Designing a minibinder against a WapI family immunity protein

The target was a WapI family immunity protein from Gammaproteobacteria, or possibly one domain of it.

Target sequence: MLFEVGVSNSEKLKIEIIGYEREATGEYYDDNWLSVKVSLSFGGFQGVFSAAFLTRDFHSFLPQLEQLYKSLKGTIKFETLEQQLEFTLTGDGKGNIELAGEAMDEAGPANLLKFYSSFDQTYLPSSISQLTKLCGKYPERGAL

Starting binder sequence: MEILSVQAKDKPEARSAVTKYLRSKGEKGLFEIPLRVIDKEGDITLYNANVKIVDENGNEKPVVKLLVIMKQ

Predicted starting complex, target first:
């Protein structure tokens, strides 16, 4: 399953879900870690790294992304517990969207990439469609 | 701070070992276990784990700080 934000293969953030880290055992947080591959292309920089994100990172972002598309206004944030990826999308209310973020190629002392891109609202429906399918395939397992 | 040494092939297995350790000490609740690398050398990875424990009432307990030594 893939979740992408960007305008082209050369100007894009991609998150590929490999799967849950383990079979569910009833340990809520352990059961909700997802192994992912993150790919970035922005300007003269490209990178690929592995990370662990929680199902809730995706599930909580989807309504934010939908709200941004509906209103075109405000700032929404994707962030991760182990701090390997965070980014914001900011709408100006006129259809202009700004992507800003940073990525670490390891959870810990590592190489940091700060990235920026801008695009219009017409690139959001594809991202929303992908994230919707992703959340359907990788539900939050169990409850707090 | 506590130190935990584990034999694990990868980060998910190390995370499972942290869960097992906490259960073996009688800890209840839900364990959120971020593993952040402090250092790597050879087949050894050193993680900092600031474990958040949420009790059965949904309340957060004080963070449990672990130094996790993973030997692959």
């Amino acid at each position: 399953m893939l979740f992408e934000v960007g305008v082209s293969n050369s100007e894009k953030l991609k998150i590929e879900i490999i799967g849950y880290e383990r079979e569910a055992t009833g340990e809520y947080y352990d059961d909700n870690w997802l192994s992912v591959k993150v790919s970035l292309s922005f300007g003269g920089f490209q990178g690929v790294f592995s990370a662990a994100f929680l199902t809730r990172d995706f599930h909580s972002f989807l309504p934010q992304l939908e709200q941004l598309y509906k209103s075109l206004k405000g700032t929404i944030k994707f962030e991760t517990l182990e701090q390997q990826l965070e980014f914001t999308l900011t709408g100006d209310g006129k259809g202009n969207i700004e992507l800003a973020g940073e990525a670490m190629d390891e959870a810990g002392p590592a190489n940091l990439l700060k990235f920026y891109s801008s695009f219009d609202q017409t690139y959001l429906p594809s991202s929303i469609s992908q994230l919707t399918k992703l959340c359907g395939k990788y539900p939050e397992r169990g409850a707090l | 701070m506590e130190i935990l040494s584990v034999q694990a092939k990868d980060k998910p297995e190390a995370r499972s070992a942290v869960t097992k350790y906490l259960r073996s000490k009688g800890e209840k609740g839900l364990f959120e276990i971020p593993l952040r690398v402090i250092d790597k050398e050879g087949d050894i990875t050193l993680y900092n784990a600031n474990v958040k424990i949420v009790d059965e009432n949904g309340n957060e307990k004080p963070v449990v700080k672990l130094l996790v030594i993973m030997k692959q």

All structures and changes in binding described here were computed, not measured.

The first design, E32Q/K40F, came out far behind the starting binder in the prediction. On the binder's second strand, Glu32 had formed a salt bridge with target Arg56, and Lys40 another with target Glu106. Gln32 hydrogen-bonded to target Tyr29 but left Arg56 and Leu81, while Phe40 found no lasting partner. The starting binder remained the parent, the design on which further edits were made.

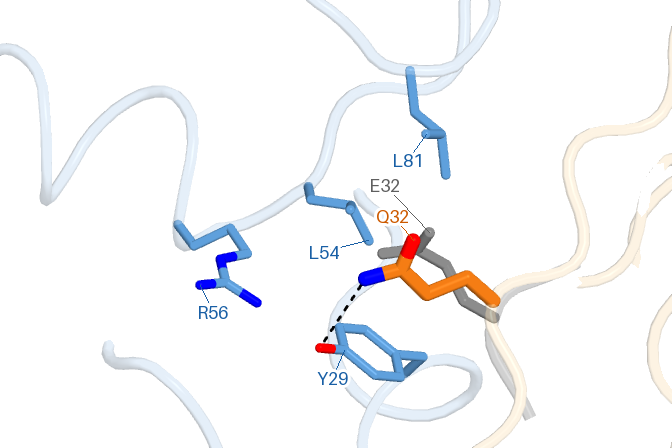
E32Q beside target Tyr29, Leu54, Arg56 and Leu81, with the old side chain gray, the new one orange and target residues blue. Each close-up shows one of several predicted models, with close polar atoms joined by dashes; the text goes by what most predictions agree on, which may be fewer bonds.

P12H/S16D, in the binder's first helix, fell behind in the prediction. His12 lay against target Glu21 as proline had. Asp16 turned a hydrogen bond with target Arg22 into a salt bridge, but also brought its negative charge near target Asp30, a repulsion that may have outweighed the gain.

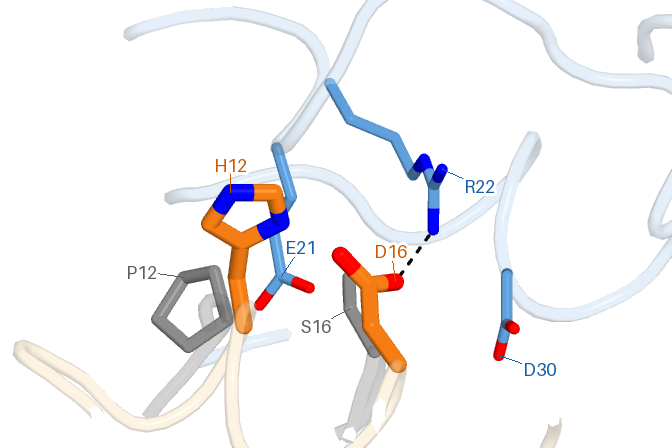
S16D and P12H with target Glu21, Arg22 and Asp30.

With I33L/I38K, predicted binding stayed about level and the parent was kept. Binder Leu33, like isoleucine, only grazed the target, and position 38 made no steady contact with either side chain. A new hydrogen bond from binder Glu32 to target Tyr29 brought no evident benefit.

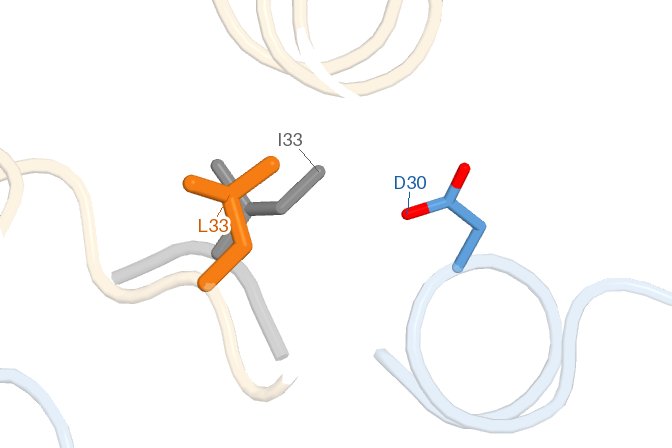
I33L near target Asp30.

L30H/E32L came out ahead in the prediction and became the parent. On the second strand, His30 kept leucine's contacts with target Tyr29 and Leu144. Leu32 gave up the salt bridge to target Arg56 but still rested against Tyr29 and Leu81. These hydrophobic neighbors may suit leucine better than a carboxylate, which is costly to strip of water.

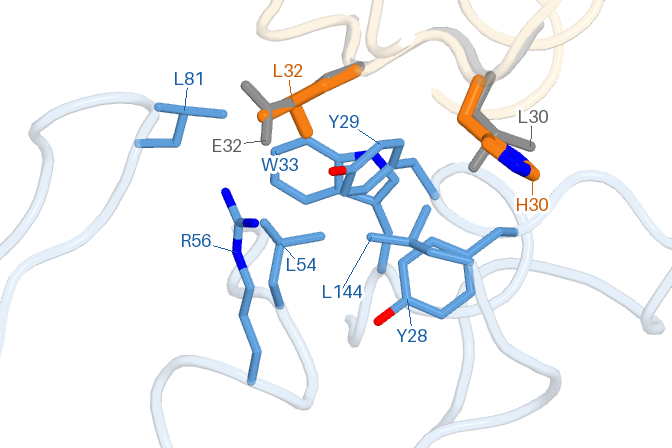
E32L and L30H among target Tyr29, Arg56, Leu81 and Leu144.

The prediction put H30R/D43N behind this new parent. Arg30 kept target Tyr29 and hydrogen-bonded to Tyr28, but lost Leu144. Since binder position 43, in a loop, had no steady contact before or after, the shift at position 30 was the likelier cause.

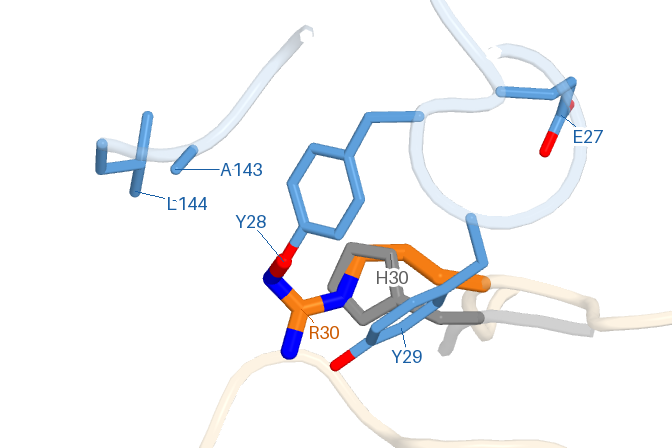
H30R with target Tyr28, Tyr29 and Leu144.

R15V/H30Q came out far behind, and the prediction could not place it reliably on the target. From the first helix, Arg15 had formed salt bridges with target Glu21 and Glu82 while lying against Trp33. Short, uncharged valine could not be expected to do the same, although the change to His30 may also have mattered.

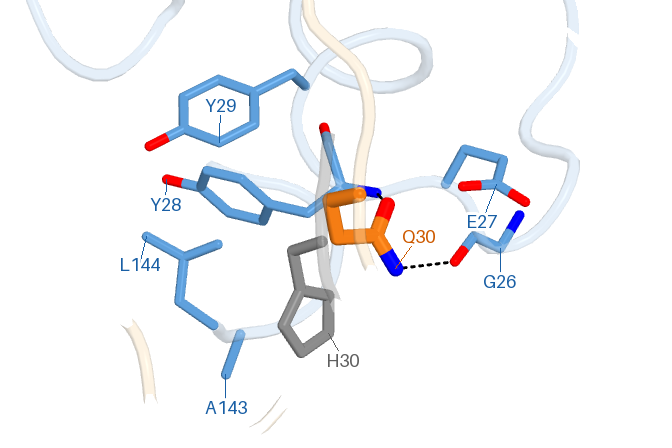
H30Q near target Tyr28, Tyr29 and Leu144.

R15K/V37N also finished far behind in the prediction, with no dependable binding mode. Lysine kept the positive charge but lacked arginine's flat guanidinium group, which can bond in several directions. Binder Val37 had touched target Glu106 and shared a backbone hydrogen bond with Ala107, so either edit could have done the damage.

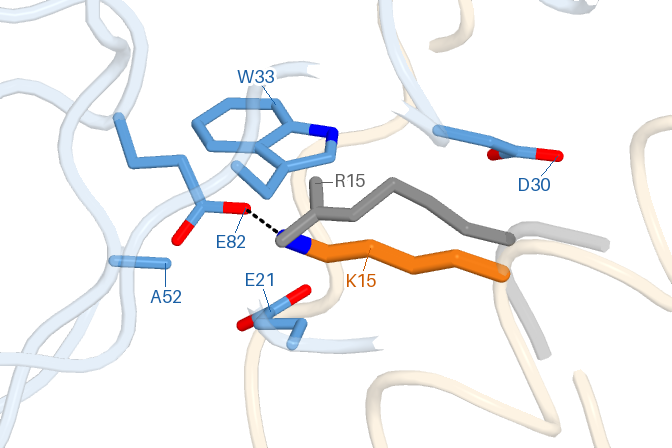
R15K with target Glu21, Trp33 and Glu82.

For R15E/R36K, the prediction was again far behind the parent and the placement uncertain. Glu15 would set a negative charge beside target Glu21 and Glu82. The other edit replaced a binder arginine that had hydrogen-bonded to target Gln83 and the backbone of Glu82.

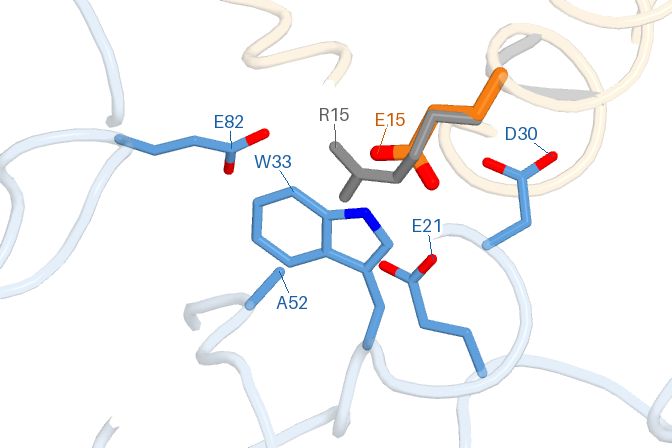
R15E laid onto the parent's pose, near target Glu21, Trp33 and Glu82.

F31K/K40R came out roughly even in the prediction and was not carried forward. Binder Phe31 had only brushed target Tyr29 and Asp30, whereas Lys31 formed a salt bridge with Glu27. Arg40 preserved the bridge to target Glu106. Exposed ion pairs compete with water, which may be why adding one achieved little.

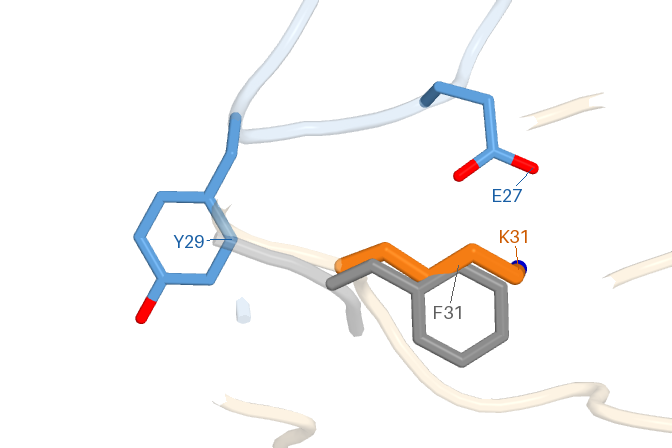
F31K with target Glu27 and Tyr29.

R15V/R36L landed far behind in the prediction, without a trustworthy pose. Neither hydrophobic side chain could supply the arginines' polar bonds to target Glu21, Glu82 and Gln83. Val15 had now fared badly with different partner edits, strengthening the suspicion that Arg15 was needed.

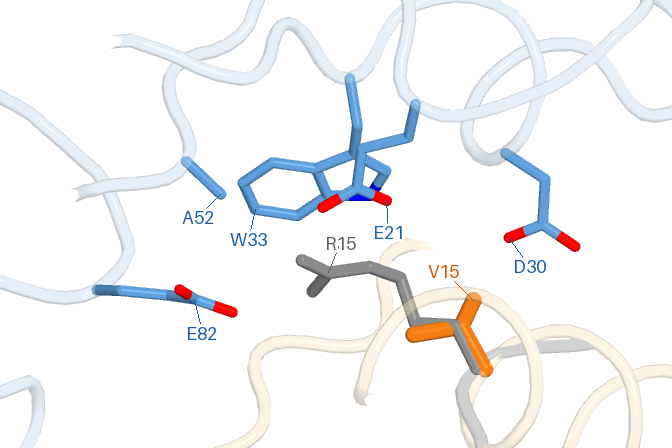
R15V laid onto the parent's pose, near target Glu21, Trp33 and Glu82.

P12A/H30L left the prediction essentially unchanged, and the parent stood. Ala12 still touched target Glu21, and the restored Leu30 met Tyr29 and Leu144 as histidine had. Unless these edits offset each other, the earlier gain from L30H/E32L probably owed more to Leu32.

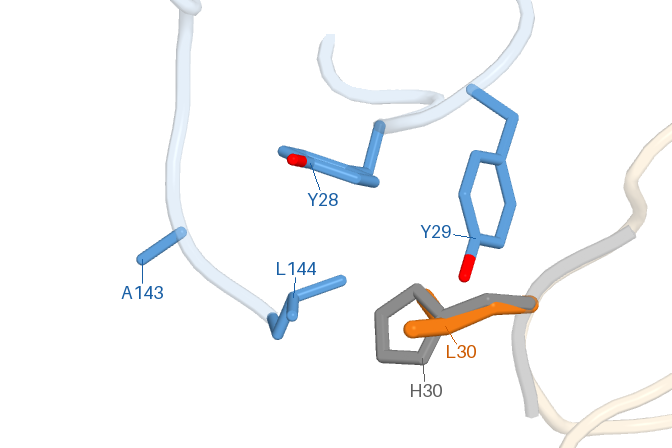
H30L with target Tyr28, Tyr29 and Leu144.

P12A/I33V moved ahead in the prediction and became the parent. Ala12 again kept the contact with target Glu21. Where Ile33 had merely skimmed the surface, Val33 settled against target Asp30 and made a backbone hydrogen bond to it, while binder Pro34 gained contact with target Trp33. The smaller side chain may have let the strand sit closer, although valine was never tested alone.

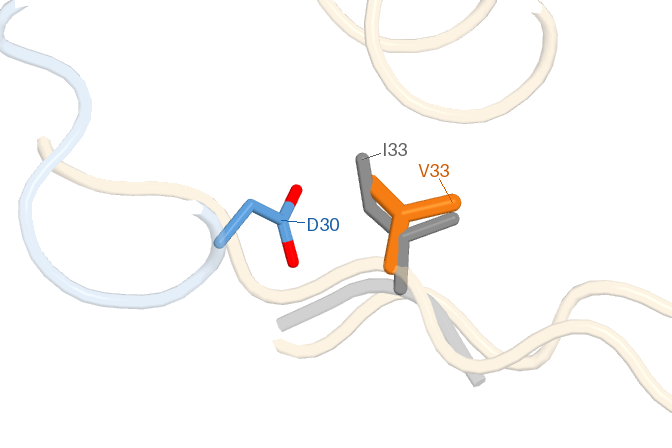
I33V beside target Asp30.

H30K/K71R came out behind in the prediction. Lys30 lay against target Tyr28 and Tyr29 but lost Leu144, much as arginine had. Position 71, on the binder's fourth strand, had no steady contact either way, again suggesting that a long, positive side chain was a poor fit at position 30.

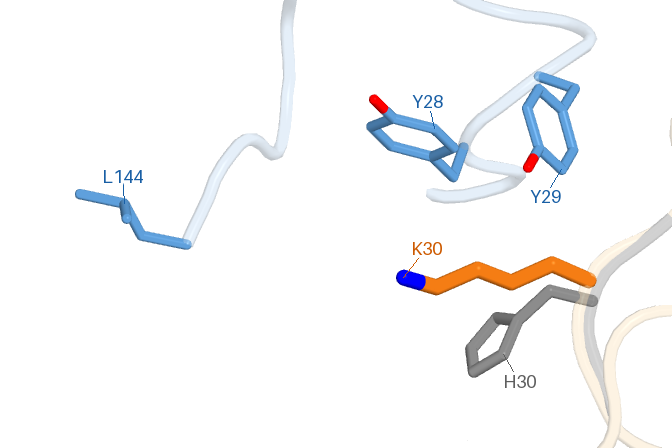
H30K with target Tyr28, Tyr29 and Leu144.

The prediction placed P34I/R36H ahead, and it became the parent. Ile34 kept target Leu81 but not Trp33. His36 gave up arginine's contacts with target Glu82 and Gln83 and lay against Ala107 and Gly108. Elsewhere, binder Thr19 gained a hydrogen bond to target Asp30, while Val33 loosened from Asp30 and Leu32 lost target Leu54. These contacts did not clearly explain the gain, though isoleucine generally suits a strand better than proline.

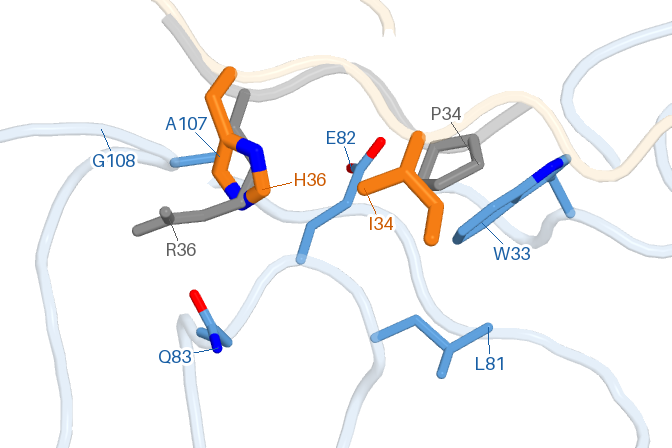
R36H and P34I with target Trp33, Leu81, Glu82, Gln83, Ala107 and Gly108.

A12F/L35F dropped far behind in the prediction. Phe12 touched target Ser35 as well as Glu21, and Phe35 kept the backbone hydrogen bond to target Glu82. Target Ala107 lost binder His36 but gained side-chain contact with Val37. Such modest shifts hardly accounted for the loss, though the bulky rings may have strained the fit or the binder's fold.

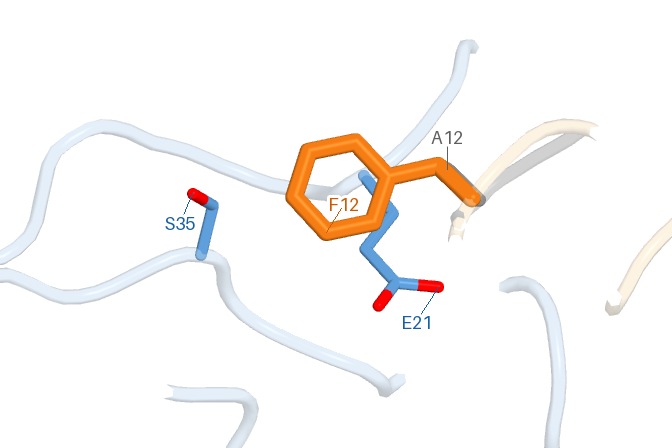
A12F with target Glu21 and Ser35.

R15P/V33T came out far behind in the prediction, which gave no reliable complex. Proline removed the charge that had paired with target Glu21 and Glu82 and could also have distorted the helix. Thr33 replaced a valine that by then made only glancing contact, so it seemed the lesser suspect.

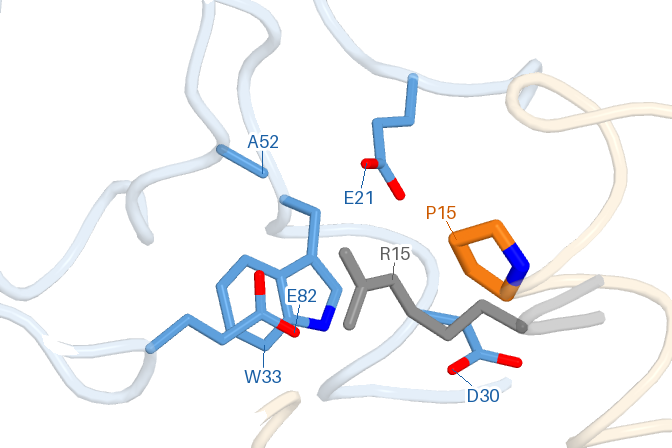
R15P laid onto the parent's pose, near target Glu21, Trp33 and Glu82.

With L32P/L35V, the design fell far behind in the prediction. Pro32 still touched target Tyr29 and Leu81 but lost Trp33, and Val35 retained the backbone bond to target Glu82. Proline lacks an amide hydrogen and may have disturbed the strand. The edits at position 35, here and earlier, might instead have upset the binder's own packing.

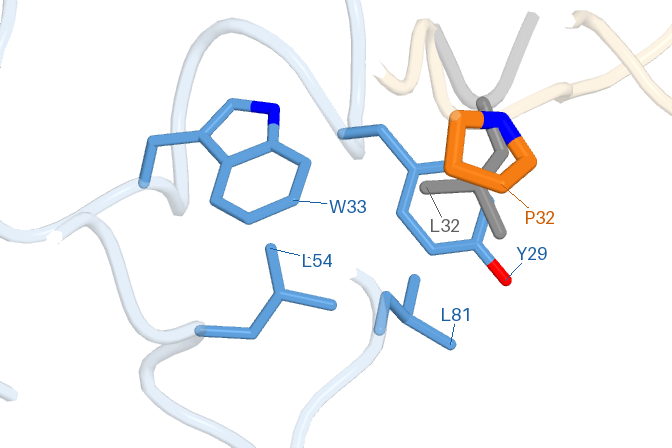
L32P with target Tyr29, Trp33, Leu54 and Leu81.

R15Y/L32F came out far behind in the prediction and could not be positioned with confidence. Tyrosine could not reproduce arginine's salt bridges to target Glu21 and Glu82. Phenylalanine may also have been too large for leucine's place among target Tyr29, Trp33 and Leu81.

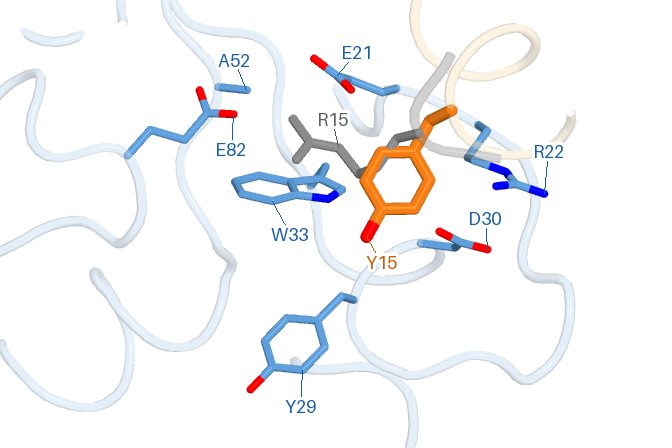
R15Y near target Glu21, Asp30, Trp33 and Glu82.

The best design overall was therefore the last parent, P12A/L30H/E32L/I33V/P34I/R36H. It came out far ahead of the starting binder in the prediction, with a confidently modelled interface.

Final binder sequence: MEILSVQAKDKAEARSAVTKYLRSKGEKGHFLVILHVIDKEGDITLYNANVKIVDENGNEKPVVKLLVIMKQ

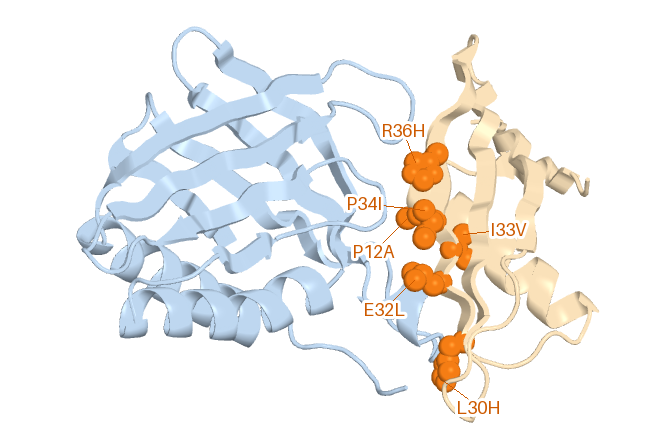
The final complex, with the target pale blue, the binder pale orange and side chains that differ from the start as orange spheres.

For this target, the predictions favored a helix presenting positive and polar side chains to a largely acidic surface. Binder Arg15 appeared central, joining target Glu21 and Glu82 beside Trp33. Every design that replaced it, even with lysine, fell far behind, although each carried a second edit. Around it, the best design kept Lys11 paired with target Glu82, Arg23 with Glu27, Ser16 with Arg22 and Thr19 with Asp30, and had a small alanine at position 12.

Along the binder's second strand, the predictions favored moderately sized, uncharged side chains: histidine or leucine at 30 against target Tyr29 and Leu144, leucine at 32 against Tyr29, Trp33 and Leu81, valine at 33, isoleucine at 34 against Leu81, and histidine at 36 against Ala107 and Gly108. Binder Leu35 and Val37 supplied backbone hydrogen bonds to target Glu82 and Ala107, and lysine or arginine at 40 paired with Glu106. With the caution that edits were always tested in pairs, the predictions argued against replacing Arg15 or Leu35, and against large rings at 12, aspartate at 16, lysine or arginine at 30, proline at 32 and losing the positive charge at 40.